# Substitutions in an antibody Fv modelled against a YdhG-like domain-containing protein

Target, a YdhG-like domain-containing protein: MKKPTSNTGKAQPKDAKGKATSSQLIDAKIKTLGDWRGEMLSRIRGLIKEADPDVVEEVKWRKPSNPVGVPVWEHDGIICTGETYKAVVKLTFASGASLQDPAHLFNSSLEGSTRRAIDIPQGGKIDERAFKALIRAAVALNTSAAAARSVRPRKKPKSA

Starting Fv: VH: EVQLVQSGAEVKKPGSSVKVSCKASGYRFSVYYLSWVRQAPGQGLEWMGVILPNMGYTNYAQKFQGRVTITADESTSTAYMELSSLRSEDTAVYYCARNGDDGPFVFAYWGQGTLVTVSS VL: NFMLTQPHSVSESPGKTVTISCTRSSGDIGDDSVQWYQQRPGSAPTTVIYEDSKRPSGVPDRFSGSIDSSSNSASLTISGLKTEDEADYYCQSLDSDPGVAVFGGGTKLTVL

Modelled complex:
Amino acid sequence: MKKPTSNTGKAQPKDAKGKATSSQLIDAKIKTLGDWRGEMLSRIRGLIKEADPDVVEEVKWRKPSNPVGVPVWEHDGIICTGETYKAVVKLTFASGASLQDPAHLFNSSLEGSTRRAIDIPQGGKIDERAFKALIRAAVALNTSAAAARSVRPRKKPKSA
Amino acid sequence: EVQLVQSGAEVKKPGSSVKVSCKASGYRFSVYYLSWVRQAPGQGLEWMGVILPNMGYTNYAQKFQGRVTITADESTSTAYMELSSLRSEDTAVYYCARNGDDGPFVFAYWGQGTLVTVSS
Amino acid sequence: NFMLTQPHSVSESPGKTVTISCTRSSGDIGDDSVQWYQQRPGSAPTTVIYEDSKRPSGVPDRFSGSIDSSSNSASLTISGLKTEDEADYYCQSLDSDPGVAVFGGGTKLTVL
């Protein structure tokens, strides 16, 4: 049995009920923005996929006031989110405080206990090699944490 | 402790340029926005522009577009503001200001100011 | 492309309360955070309010900030006025298109 590992096909996949996939929702968000933020988000998305070909794209926090939601990239947990504001594209790394950042990409949420963020203003330039290294570090952190959980004894039954 | 220490007062002739420095300490220079704000004698505060060093990003107020250049030297943690084609109405105190953790235009820390006098 | 308009001056007696307004000319005052700065003569400005209503550490709680959407304005309120509050006060917000900071014209507070 063959499954796509990423949403890259020209026949855009849909779930069993014909709803748009998370990748299709991110495509639509980029198109609807139609400005520098869409271009930046599209480039960041490409860099994430280059760094981690197995990355899963999700859309979270959809609600009536924000029906498009927030793009989220996951591999054994959240790697980062991509939010578009009026003045910046903000990439939030949920466990960013635990990541080494030798190129000093984090420039926001710097006093947070767990989160770090990269604010990219219009015309801002991100070191793409350093960014991909940061993505790989976040994946490695998630994978290490997931492996630790799988060897722990279970203490409570899970609900369905 | 965050500190922003600016270069000393300058007297300039009309048509010349001035370059004011702002040496930062107590934080990682490259990952914070640093703005320049001026104040003519008896007048209000006027934002001139901003730099974000780690992104190679600058932006300038339209009034100063083409006359102002903001640069940074990460090795010395020093920002510079250069204003060219000086006129008498450019006489002002020039401040550098760094953002807090709450956004690029929340000016949490200010330099002491640099008086630039433009006179013949 | 908006302006922030403040009264040129206000005055009030020690122990009383003063409110300084900051009216946005176009767009919604609530769209972008509002900061307030205090500047004493001969000194650099210092922040007294950020993000509409938050106080930095060390700023007394008698300083407060608020937003009024119906008048499209922000306000700085100083209660229990002290002579040391005599200063110039500036509001400031972000114009996100094109991504610049905008200051109000400033208000001279006299404590009589």

The site comprises a short strand, Ile118 to Ile120, and the loops around Lys86, His104, Leu110 and Pro121. The heavy chain supplies most of the starting interface, while the light chain meets Lys86. Binder residues carry the prefix H: (heavy) or L: (light), and target residues have none. Numbering is sequential along each chain and follows no antibody convention.

All structures and binding outcomes here are predicted, and none is measured. Each variant is built on and compared with the reference, the best design so far, which it replaces only by coming out ahead.

## 1. H:M55E + L:S96D

H:Met55 in CDR-H2 lies against Ile120, Pro121 and Ile126 and shares a main-chain hydrogen bond with Lys125. L:Ser96 in CDR-L3 contacts Lys86. The variant comes out far behind in the prediction and cannot be placed reliably. A charge among nonpolar side chains is probably costly, although the two substitutions are not separated.

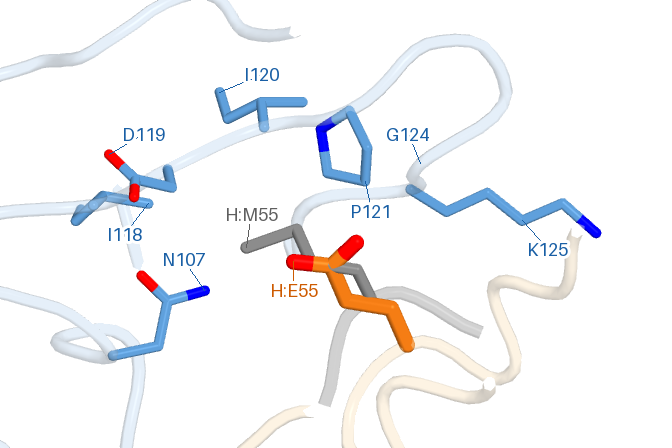
H:M55E laid onto the reference pose near Ile120, Pro121 and Lys125, with the old side chain gray, the new one orange and target residues blue. Only one of the repeated predictions is pictured each time, with dashes for its possible hydrogen bonds; the text follows the consensus of the predictions, so the two can differ.

## 2. H:P104Y

H:Pro104 in CDR-H3 has no persistent contact with the target. Tyrosine is inferior by the score, and the binding mode becomes uncertain. Proline restricts the backbone, so it may contribute by shaping the loop.

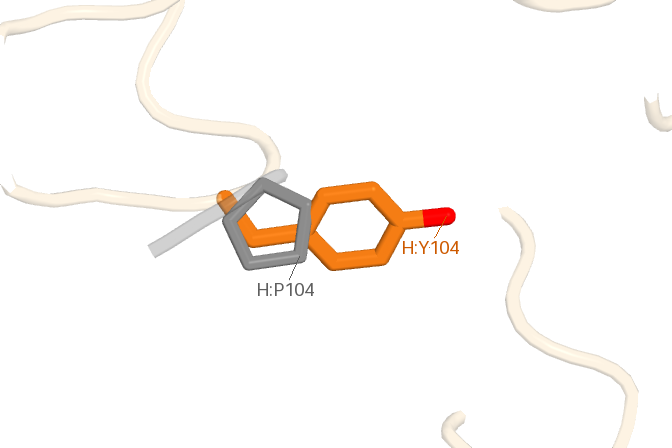
H:P104Y, with no target residue near enough to be drawn.

## 3. H:Y32L + H:Y57F

H:Tyr32 in CDR-H1 rests on Leu110, and H:Tyr57 in CDR-H2 on Pro121 and Gln122. The pair falls far behind the reference, with no dependable model of the complex. The missing ring at H:32, the missing hydroxyl at H:57 or both could be responsible.

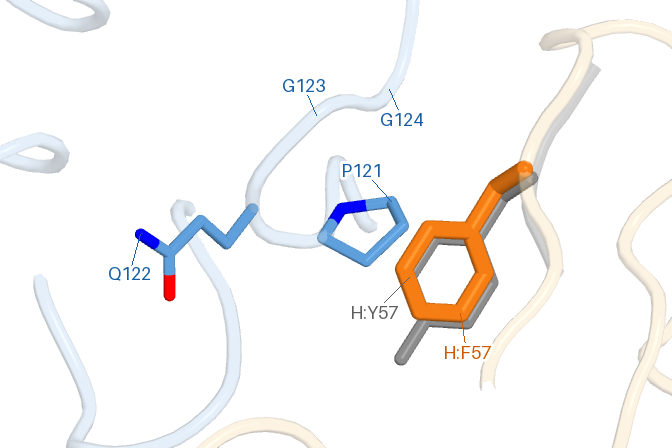
H:Y57F beside Pro121, Gln122, Gly123 and Gly124.

## 4. H:M55L

Leucine replaces the methionine that meets Ile120, Pro121 and Ile126, keeping the position nonpolar. By the score it is far inferior, and its contacts cannot be assigned. Hydrophobicity alone seems insufficient: this surface may need methionine's flexible, unbranched shape as well.

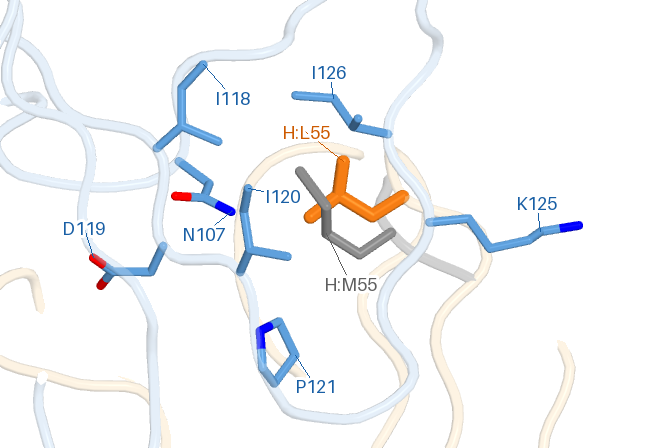
H:M55L among Ile120, Pro121, Lys125 and Ile126.

## 5. L:D32F

L:Asp32 in CDR-L1 only grazes Lys86. With phenylalanine, the design comes out behind and has no well-defined placement. So faint a contact explains little, though a bulky ring may be hard to accommodate beside the lysine.

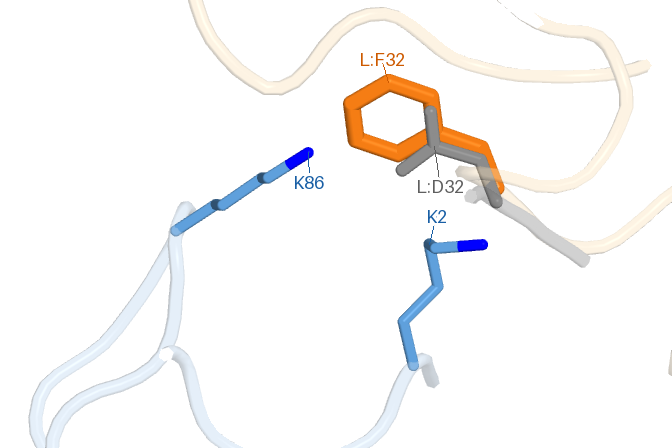
L:D32F with Lys2 and Lys86.

## 6. H:S30G + H:Y57N

H:Ser30 in CDR-H1 brushes His104, while H:Tyr57 covers Pro121 and Gln122. The prediction puts this variant far behind and yields no trustworthy complex. Asparagine lacks a ring to lay against proline, and glycine may loosen CDR-H1, so either could contribute.

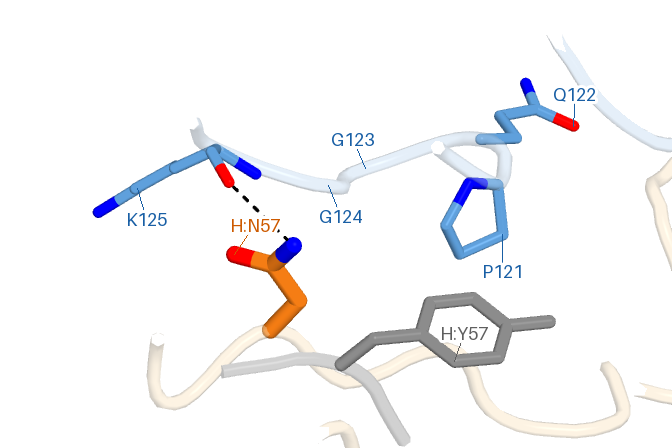
H:Y57N beside the target loop from Pro121 to Lys125.

## 7. H:V31I + H:Y57F

H:Val31 in CDR-H1 sits among His104, Phe106, Asn107 and Leu110, and H:Tyr57 lies along Pro121 and Gln122. Together these conservative substitutions are inferior by the score, leaving the interface unresolved. An added methyl group may crowd the first site, or the hydroxyl may matter at the second.

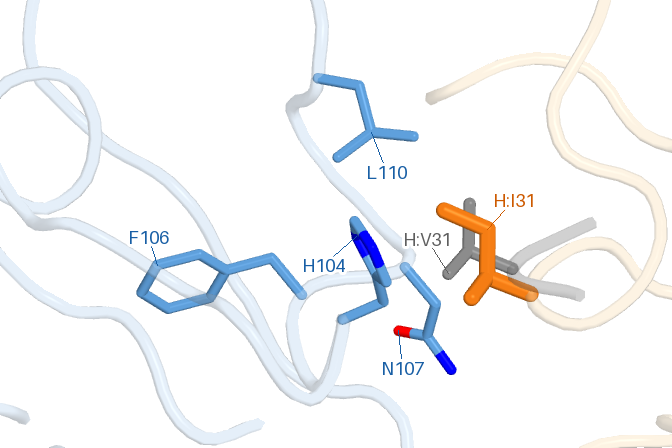
H:V31I among His104, Phe106, Asn107 and Leu110.

## 8. H:V31L

Here the valine between His104, Phe106, Asn107 and Leu110 is changed alone. Leucine comes out far behind, with no reliable bound arrangement. The likely reading is a snug recess that suits a short, β-branched side chain better than a longer one.

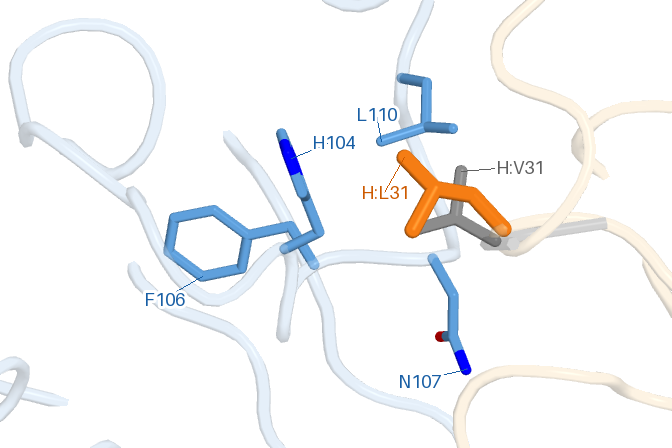
H:V31L with His104, Phe106, Asn107 and Leu110.

## 9. H:Y32K + H:Y57R

Basic residues replace H:Tyr32, on Leu110, and H:Tyr57, on Pro121 and Gln122. The result is far inferior by the score, and no new contacts can be trusted. Flexible, charged chains are probably poor stand-ins for rings against leucine and proline, though the share of each is unknown.

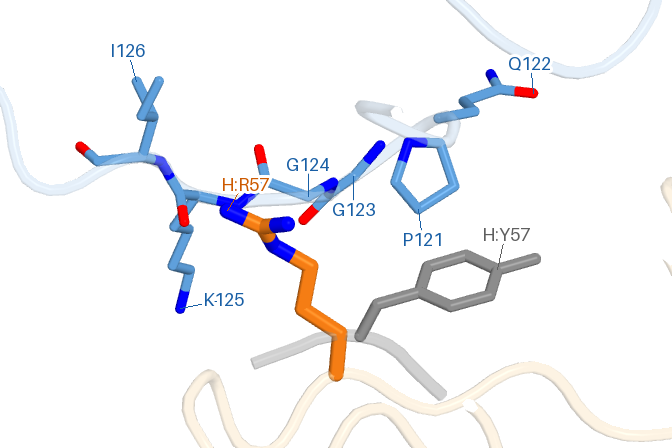
H:Y57R laid onto the reference pose, with target residues Pro121 to Ile126.

## 10. H:Y57W

The tyrosine facing Pro121 and Gln122 becomes a larger aromatic residue. Tryptophan lands far behind in the prediction, and the Fv's position is uncertain. This single substitution suggests that tyrosine's size or hydroxyl matters beyond its aromatic character.

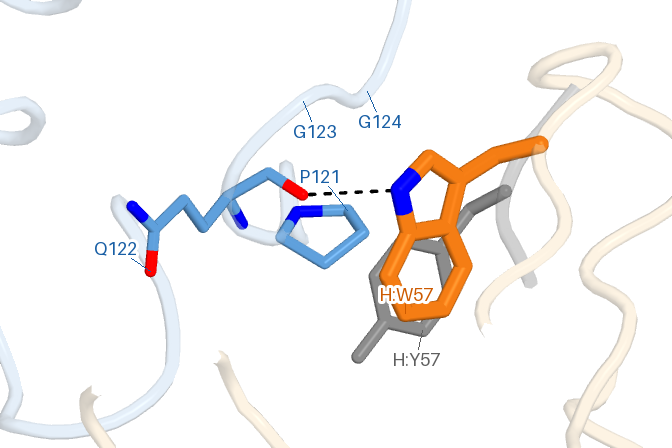
H:Y57W next to Pro121, Gln122, Gly123 and Gly124.

## 11. H:L52F

H:Leu52 in CDR-H2 presses against Pro121. Phenylalanine proves far inferior by the score and gives no convincing pose. With H:Met55 and H:Tyr57 gathered around the same proline, there may be too little room for a rigid ring here.

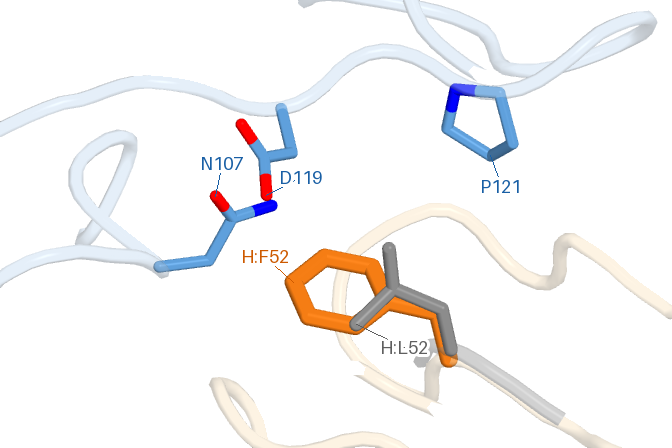
H:L52F laid onto the reference pose near Asn107, Asp119 and Pro121.

## 12. H:V31Y + H:L52I

H:Val31 occupies the recess lined by His104, Phe106, Asn107 and Leu110, and H:Leu52 meets Pro121. This combination comes out far behind, without a settled interface. Crowding by tyrosine would agree with variant 8, but the altered branching at H:52 may also cost something. The starting design is still the reference.

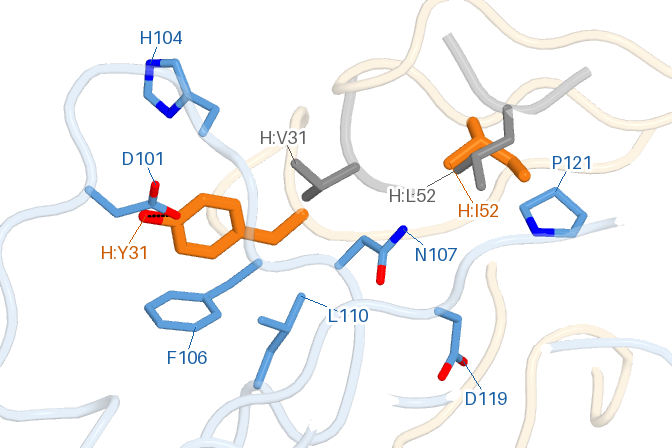
H:V31Y + H:L52I with target residues including His104, Phe106, Leu110 and Pro121.

## 13. H:D101L

H:Asp101 in CDR-H3 contacts Ser109 and hydrogen-bonds to the backbone of Ser109 and Leu110. Leucine comes out ahead in the prediction and is carried forward in the new reference.

H:Leu101 makes only glancing contact with Glu111. The hydrogen bonds are gone, and H:Val31 loses its contact with Leu110, so added packing does not explain the gain. Removing a negative charge near Glu111, or avoiding the cost of stripping water from a carboxylate, may outweigh these losses.

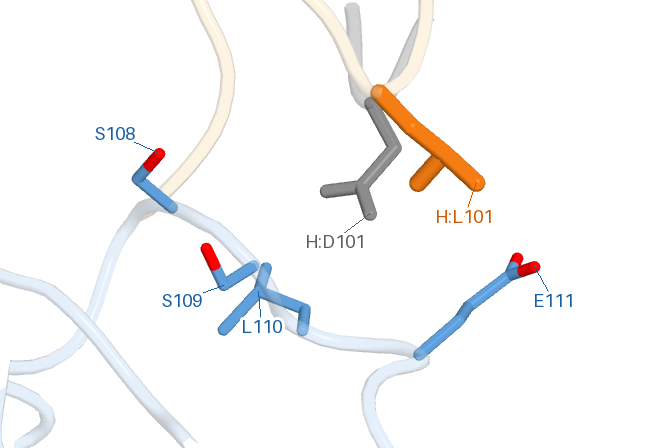
H:D101L beside Ser108, Ser109, Leu110 and Glu111.

## 14. H:R28H + L:D32Q

H:Arg28 in CDR-H1 lies against His104 and hydrogen-bonds to it, while L:Asp32 is at the edge of Lys86. The variant finishes about level with the reference, and neither substitution is kept. H:His28 reproduces both interactions with His104, and L:Gln32 has no lasting target contact. Neither original charge appears essential, unless opposing effects cancel.

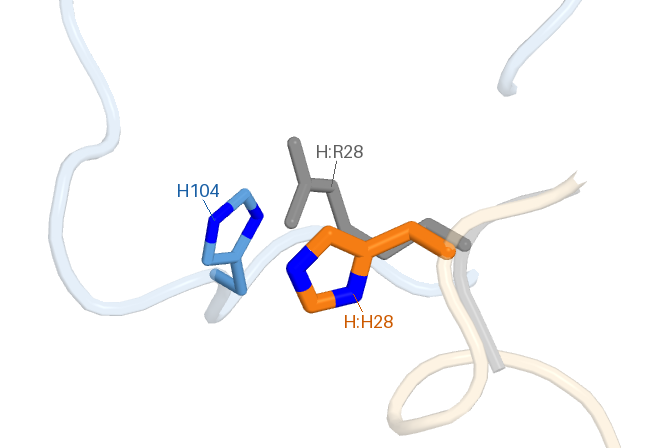
H:R28H with the target's His104.

## 15. H:P104Y

The substitution of variant 2 is now made alongside H:Leu101, again replacing a proline without a stable target contact. It is inferior by the score here too and is dropped. H:Tyr104 skims Val88 and Asp119, while H:Met55 loses Ile126 and H:Tyr57 loses Gln122. A reshaped CDR-H3 may shift the Fv, trading CDR-H2 packing for marginal contacts.

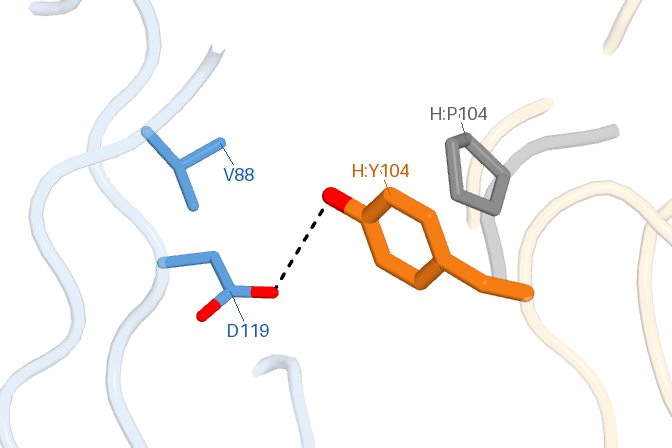
H:P104Y near Val88 and Asp119, with the reference binder laid onto the variant's pose.

## 16. H:Y33W + L:G99F

H:Tyr33 in CDR-H1 only just reaches Val88 and Pro121, and L:Gly99 in CDR-L3 makes no consistent contact. The pair comes out far ahead in the prediction, and both substitutions enter the reference.

H:Trp33 now rests on Pro121 and L:Phe99 on Ala87. Elsewhere, H:Val31 regains Leu110 and H:Met55 loses Ile126. The larger rings plausibly fill space left open at the interface, although the gain cannot be assigned to either alone.

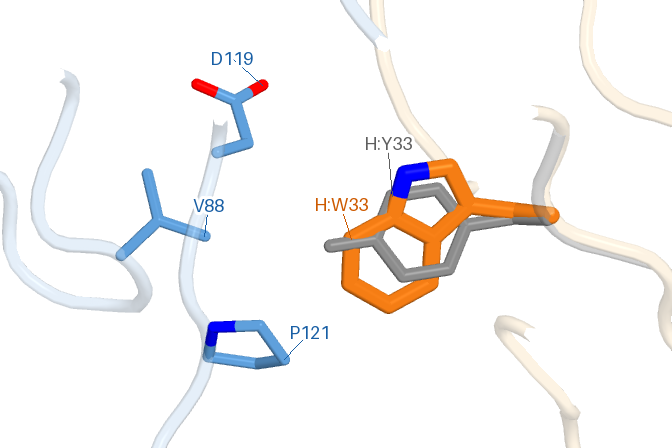
H:Y33W with Val88, Asp119 and Pro121.

## 17. H:Y32I

Isoleucine replaces the tyrosine lying on Leu110. The variant is far inferior by the score, lacks a reliable pose and is not retained. A branched aliphatic chain apparently cannot replace the broad tyrosine ring, in keeping with variants 3 and 9.

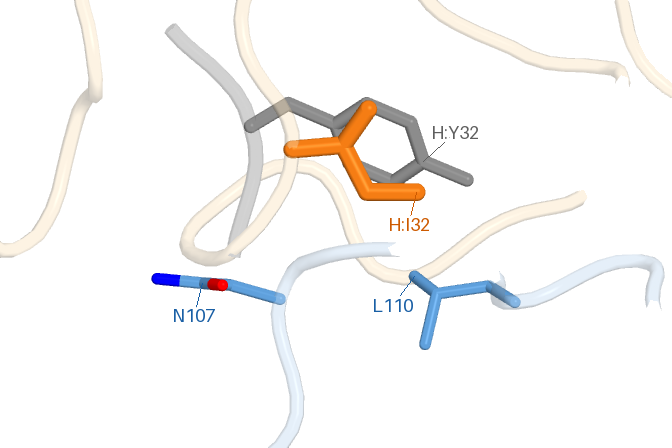
H:Y32I beside Asn107 and Leu110.

## Final design

The best design is variant 16, which carries H:Y33W + H:D101L + L:G99F and is far superior to the start by the score.

Final Fv: VH: EVQLVQSGAEVKKPGSSVKVSCKASGYRFSVYWLSWVRQAPGQGLEWMGVILPNMGYTNYAQKFQGRVTITADESTSTAYMELSSLRSEDTAVYYCARNGLDGPFVFAYWGQGTLVTVSS VL: NFMLTQPHSVSESPGKTVTISCTRSSGDIGDDSVQWYQQRPGSAPTTVIYEDSKRPSGVPDRFSGSIDSSSNSASLTISGLKTEDEADYYCQSLDSDPFVAVFGGGTKLTVL

Its interface is predicted with confidence. In this model H:Leu101 lies against Glu111, and H:Asn54 hydrogen-bonds to Asn107 as well as to the backbone of His104 and Leu105.

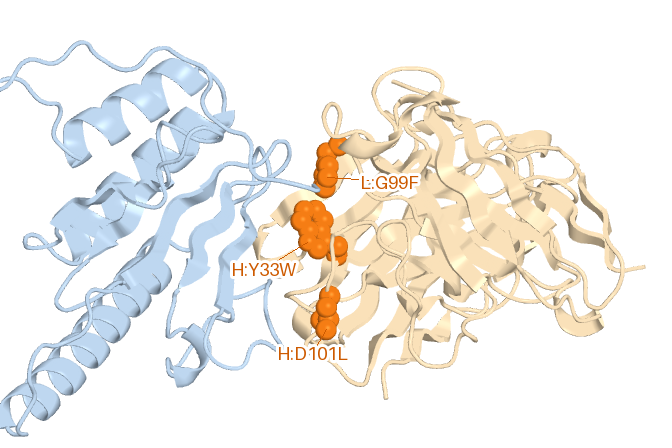
The final complex, with the target pale blue, the binder pale orange and the side chains from H:Y33W + H:D101L + L:G99F as orange spheres.

## What the predictions favor against this target

The predictions favor closely fitted, largely nonpolar packing on two patches. Around Pro121, they prefer leucine at H:52, flexible methionine at H:55 and tyrosine at H:57. From His104 to Leu110, they prefer compact valine at H:31 and tyrosine at H:32. Hydrogen bonds to this second patch come from H:Asn54, which is never varied, and from H:28, where arginine or histidine appears to serve.

Predicted gains come from leucine in place of aspartate at H:101, near Glu111, and from the combination of tryptophan at H:33 and phenylalanine at L:99, which cover Pro121 and Ala87. Added bulk does not help everywhere: the predictions disfavor enlarging H:Val31, H:Leu52 or H:Tyr57, and placing an aromatic ring at H:104 or L:32. They also disfavor replacing H:Met55 or H:Tyr32, even with the nonpolar residues tried. Overall, they favor keeping the side chains that already fit and adding nonpolar surface where it can lie directly against the target.